# Varying a minibinder against a GYD domain-containing protein

The target was a GYD domain-containing protein from the Terrabacteria group.

Target sequence: MGKYLIRASYTSEAWAAQIDNPQNRIEIVGKQMEALGCKIIEGYYTFGDDDIVIIVESPDNITTASMLMKVASSGALSNISTTVLIDPKDAVEALNKASDFNYIPATKQ

Starting binder sequence: SKKELLRKQGKAALKKERKAFDELAEKFEDYENGDDNTAEAYAGLSKTAINGLLTLVRFSQLYAKDDPELKKEFDKEIAEMWALFVAIDKAGQ

Predicted complex (target, then binder):
């Protein structure tokens, strides 16, 4: 299981449709994702460059890609992207490895 | 016409996404050869591949929904990016 940060924005048409029939789309989509073994951990509407930010737990990258490709094909979104989230303990381990790495950059030859 | 504009925009998007695919394939080759074989490199490859797929699928719907010839071009690019994504995913196991 992995965690993925998903960011998306709605088209003007999709916003108009939601205003005409207000629903918690995050809850609705979360129920649909369960069929793939995915679960929304956190979900928020936002004010900024994105309209929606959610964190999804998913079995693997292929499942995540497949789910998001279906969503991206809908025509309701002007943007959608994802990134895998790294556990802070794993990030600290990477920093420890970098600290031990003796690198001589080309600019110091 | 609007159809001609969408086709022109879709062709431009395909060209840009082809360049992105070629750059990703080159970085993946570097990763496989051990030249840049870190967890950060793998995460970057995987992120780029997935987001490239999402962009291609969204652009196919946006530009090629009513243009079967253009849709075939997007389908080809999607299939190639999918294959690269699967290869990256396997390499990270």
């Amino acid at each position: 299981m992995g965690k993925y940060l998903i960011r998306a924005s709605y088209t003007s048409e999709a916003w108009a449709a939601q205003i005409d029939n207000p629903q918690n789309r995050i809850e609705i989509v979360g129920k649909q994702m369960e069929a793939l073994g995915c679960k929304i951990i956190e979900g928020y509407y936002t004010f900024g460059d994105d309209d929606i930010v959610i964190i999804v737990e998913s079995p693997d990258n292929i499942t995540t890609a497949s789910m998001l490709m279906k969503v991206a094909s809908s025509g309701a979104l002007s943007n959608i992207s994802t990134t895998v989230l790294i556990d802070p303990k794993d990030a600290v381990e990477a920093l420890n490895k970098a600290s031990d790495f003796n690198y001589i950059p080309a600019t110091k030859q | 016409s609007k159809k001609e504009l969408l086709r022109k925009q879709g062709k431009a998007a395909l060209k840009k996404e082809r360049k992105a695919f070629d750059e990703l394939a080159e970085k993946f080759e570097d990763y496989e050869n051990g030249d840049d074989n870190t967890a950060e490199a793998y995460a970057g490859l995987s992120k780029t591949a997935i987001n490239g797929l999402l962009t291609l699928v969204r652009f196919s719907q946006l530009y090629a929904k009513d243009d079967p010839e253009l849709k075939k071009e997007f389908d080809k690019e999607i299939a190639e990016m999918w294959a690269l994504f699967v290869a990256i995913d396997k390499a990270g196991q």

All structures and binding outcomes described here were predicted by computation, not measured in a laboratory.

## Helix 2 and target residues 68 to 81

Round 1 made the mutation R58E in the binder's second helix, where the arginine lay against target S78 and N79 and hydrogen-bonded to the S78 backbone. Predicted binding moved downward relative to the parent, meaning the best design so far, and the mutation was dropped. The variant could not be placed reliably on the target. Glutamate may have given up the arginine's contacts without supplying useful ones of its own.

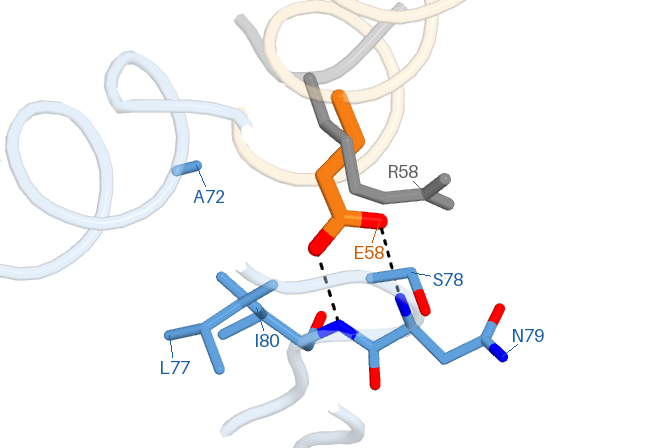
R58E beside target S78, N79 and I80, with the old side chain in gray, the new one in orange and target residues in blue. Each close-up shows one of several predicted models, with close polar atoms joined by dashes; the text follows the consensus of the predictions, so the two can differ.

Round 2 tried L54F, one turn earlier, where the leucine nestled among target L68, M69, I80 and S81. The mutation left a weaker predicted binder, and leucine stayed. No dependable pose emerged, but a rigid phenyl ring may have been too bulky for this largely hydrophobic site.

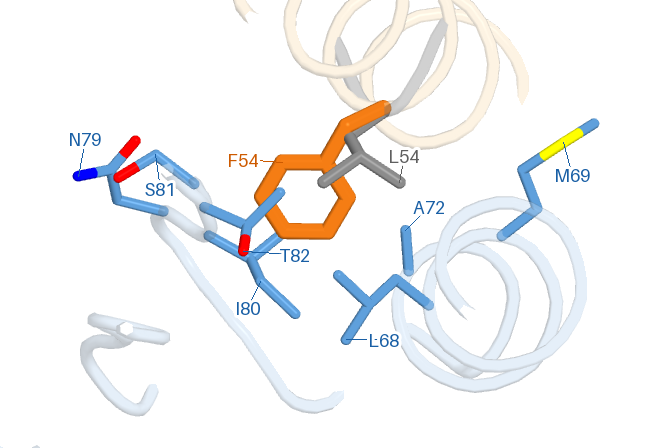
L54F laid onto the parent's pose, near target L68, M69, I80 and S81.

In round 3, Q61H replaced a helix 2 glutamine that touched target G75. Computed affinity roughly matched that of the parent, which was retained. The histidine contacted target S74 and G75 and hydrogen-bonded to the S73 backbone. An added hydrogen bond often gains little, since both partners must first give up bonds to water.

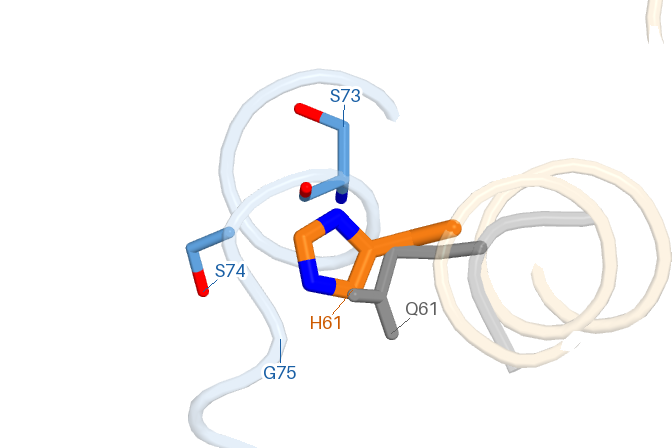
Q61H with target S73, S74 and G75.

Round 4 tested R58K, exchanging the arginine at target S78 and N79 for another positive residue. Modelled binding fell, so arginine remained. The model gave no trustworthy placement for this variant, but positive charge alone was apparently not enough. Lysine lacks the broad, flat end with which arginine can both pack and donate hydrogen bonds.

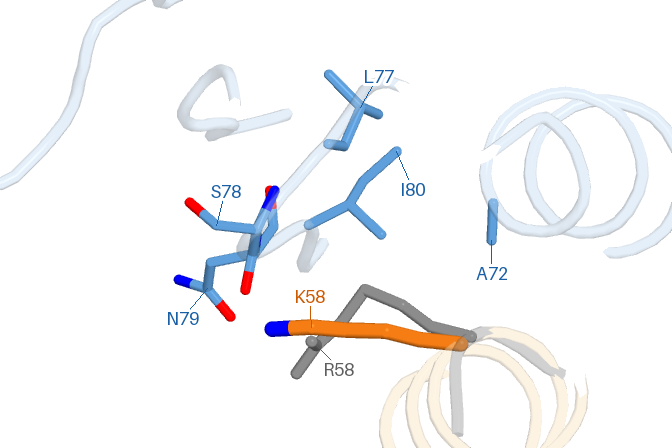
R58K laid onto the parent's pose, near target S78, N79 and I80.

## Helices 2 and 3 across the target's face

Round 5 introduced E40F early in helix 2, where the glutamate had no lasting contact with the target. The result was a stronger predicted binder, which became the parent. The phenylalanine rested on target I86, probably extending the interface by covering hydrophobic surface that a charged side chain had left unused.

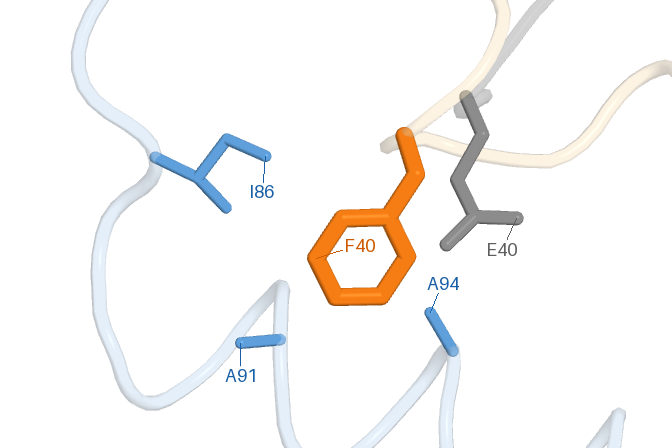
E40F with target I86, A91 and A94.

Round 6 made D89A in helix 3. The aspartate had hydrogen-bonded to target N61 in the starting design, and in this parent it lay against target I62. Predicted affinity decreased sharply, and the variant was set aside. No reliable complex was obtained, though the loss suggested that the carboxylate made a polar interaction that a methyl group could not replace.

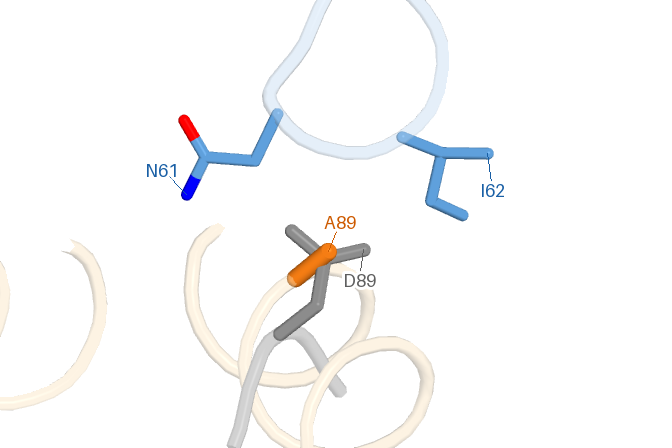
D89A with target N61 and I62.

Round 7 brought V57L to helix 2, where the valine fitted against target M69, A72 and S73. In the model, binding dropped far below the parent's, and valine was kept. The variant's position on the target was uncertain. Both residues are hydrophobic, so shape was the likelier problem, with the longer leucine perhaps crowding the target helix.

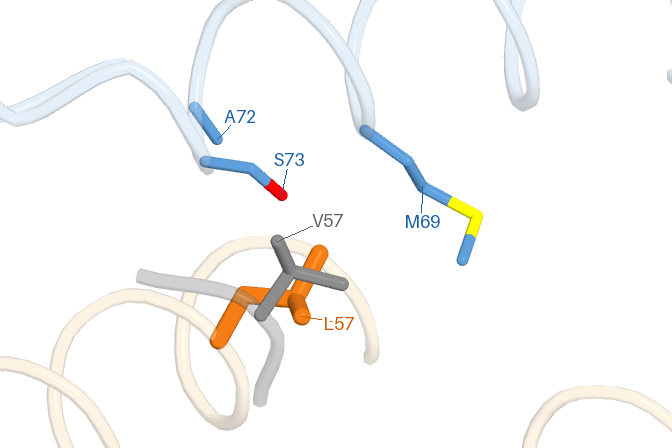
V57L with target M69, A72 and S73.

In round 8, D89N turned the aspartate next to target I62 into its neutral amide. This made the design a weaker binder by prediction, and the parent stood. The pose was again unresolved. Because asparagine is nearly the same size as aspartate, the result pointed to a role for the charge or the hydrogen-bonding pattern.

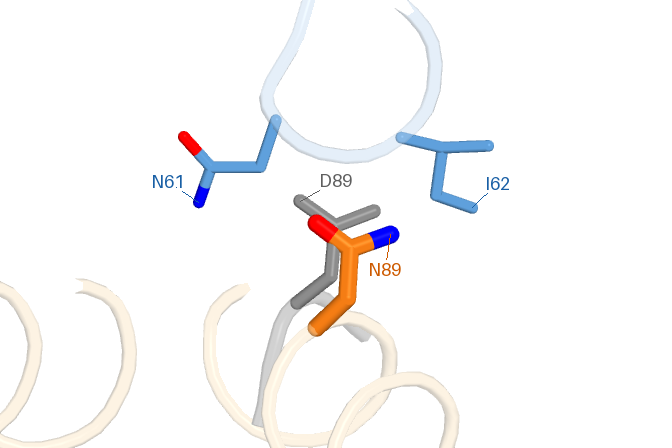
D89N with target N61 and I62.

## The middle of helix 2 and the target's strand

Round 9 made K47T, shortening a lysine that leaned on target T83. Computed affinity increased greatly, and the mutation was carried forward with E40F. The threonine hydrogen-bonded to the backbone of target V84. Its short side chain probably held the hydroxyl close to the strand, at less cost than immobilizing a flexible lysine.

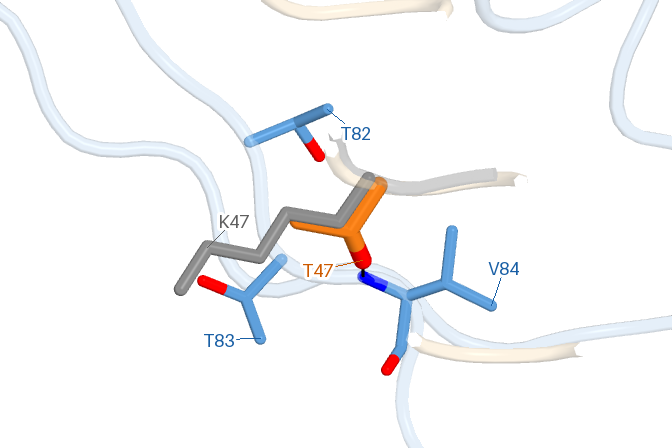
K47T with target T82, T83 and V84.

Round 10 changed the neighboring residue with S46I. The serine had hydrogen-bonded to target N61 and touched target V84. Predicted binding moved upward, and this variant became the parent. The isoleucine lost the hydrogen bond but packed against both residues, suggesting that filling the space was worth more than the polar contact.

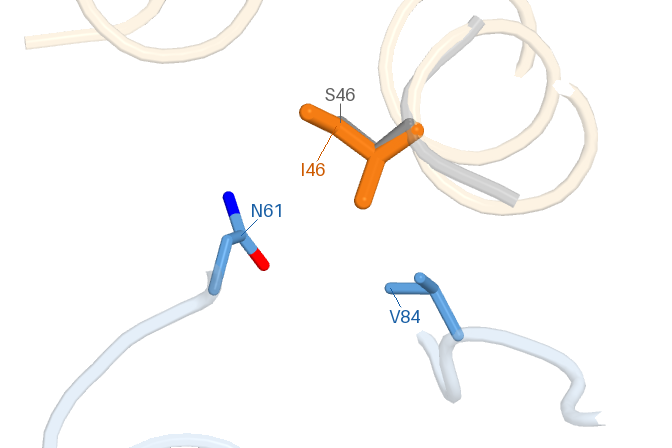
S46I with target N61 and V84.

Round 11 tried L54H at the leucine that still met target L68, M69, I80 and S81. The model rated it about as good a binder as the parent, and it was not adopted. The histidine kept contact with target L68 and I80 and hydrogen-bonded to target T82. Meanwhile, binder Y42 lost its bond to target N61, and binder N51 its contact with target S81. These gains and losses may have cancelled.

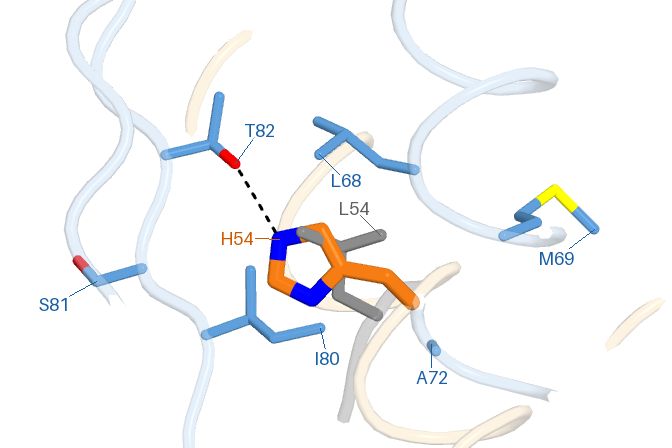
L54H with target L68, I80 and T82.

Round 12 repeated L54F on the current parent, whose leucine had those same neighbors. Modelled affinity decreased steeply, and leucine again stayed. The ring touched target A72, N79 and I80, leaving L68, M69 and S81. Binder T47 gained contact with target T83, but binder N51, R58 and Q61 parted from target S81, N79 and G75, respectively. The ring seemed to fit poorly enough to disturb contacts along the helix.

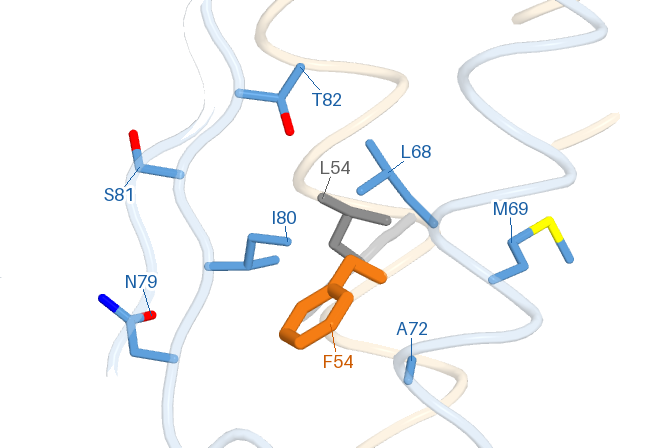
L54F with target L68, M69, A72, N79 and I80.

In round 13, L54V shortened that leucine between the target's helix and strand. Predicted binding moved neither clearly up nor down, so the parent was unchanged. The valine still reached target L68 and I80, though not M69 or S81. Leucine, histidine and valine all touched both L68 and I80, which may have been what mattered most.

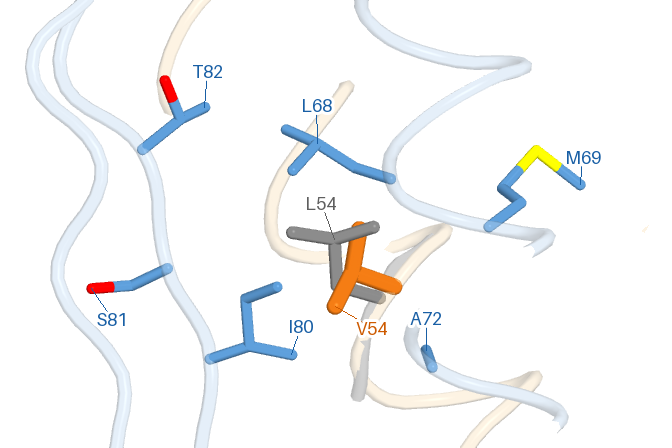
L54V with target L68, M69, I80 and S81.

## The rim of the interface

Round 14 placed D89Y in helix 3, where this parent's aspartate hydrogen-bonded to target N61. The mutation left a far weaker predicted binder and was discarded. The tyrosine lay against target N61 and I62 without that bond, while binder T47 and L54 picked up contacts with target T83 and A72, respectively. Extra packing apparently could not make up for the carboxylate.

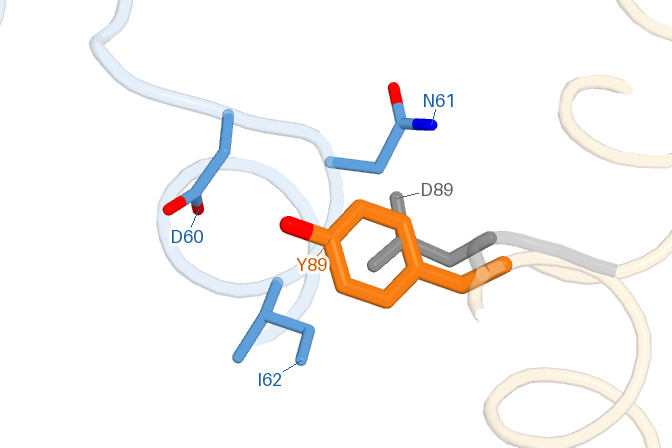
D89Y with target D60, N61 and I62.

Round 15 tested F40D, replacing a ring that by then covered target I86, A91 and A94. Computed affinity decreased, and phenylalanine was retained. The aspartate found no stable partner, and binder Y42 lost its hydrogen bond to target N61. Like the original glutamate, it seemed ill suited to this nonpolar patch.

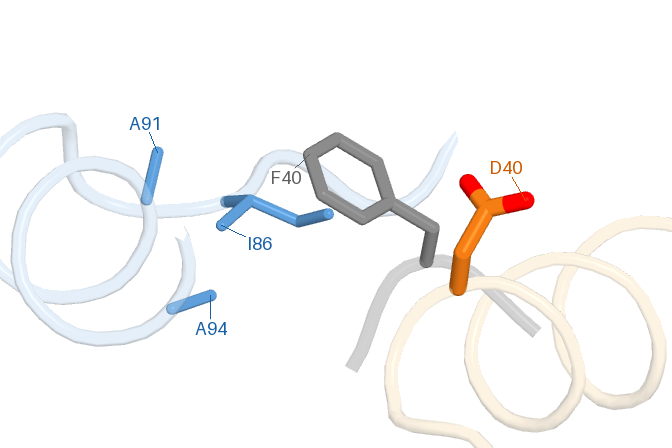
F40D with target I86, A91 and A94.

Round 16 made R58L at the arginine that touched target S78 and N79 and bonded to the S78 backbone. Per the model, binding stayed about level, and the parent was kept. The leucine settled against target A72, N79 and I80. Binder Q61 traded its contact with target G75 for a hydrogen bond to the target S73 backbone, and binder W82 reached target A65. The new packing plausibly compensated for the arginine in a way that glutamate and lysine had not, although those were tested on an earlier parent.

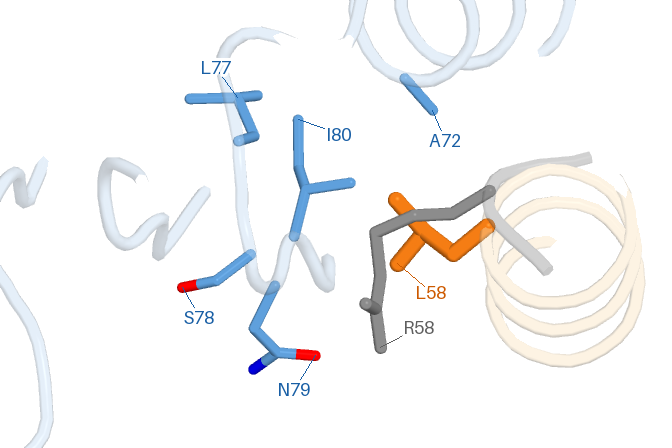
R58L with target A72, S78, N79 and I80.

## The whole interface

The best design was the round 10 variant, carrying E40F, S46I and K47T. It was predicted to bind far better than the start, with a confidently modelled interface.

Final binder sequence: SKKELLRKQGKAALKKERKAFDELAEKFEDYENGDDNTAFAYAGLITTAINGLLTLVRFSQLYAKDDPELKKEFDKEIAEMWALFVAIDKAGQ

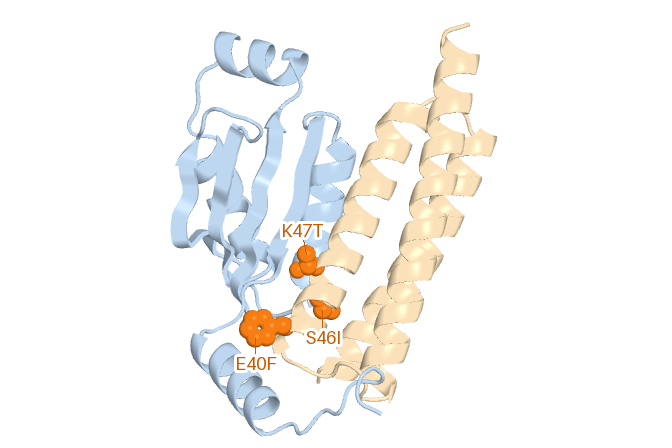
The final complex, with the target in pale blue, the binder in pale orange and side chains that differ from the start as orange spheres.

The predictions favored a binder whose helix 2 lay along both the target's strand from S78 to V84 and its helix from N61 to S73. Binder I50, L53, L54 and V57 formed a hydrophobic center, supported by W82 and F85 from helix 3, while Y42 and N51 added hydrogen bonds. Of these, only positions 54 and 57 were varied. Position 54 accepted leucine, valine or histidine, and position 57 preferred valine to leucine.

Around that center, the model favored phenylalanine at binder position 40 for the target I86 patch, isoleucine at 46 against target N61 and V84, threonine at 47 for the target V84 backbone, and aspartate at 89 beside target N61 and I62. Binder position 58 took arginine or leucine, and 61 took glutamine or histidine. The predictions argued against phenylalanine at 54, extra length at 57, acidic residues at 40, glutamate or lysine at 58, and removing the carboxylate at 89.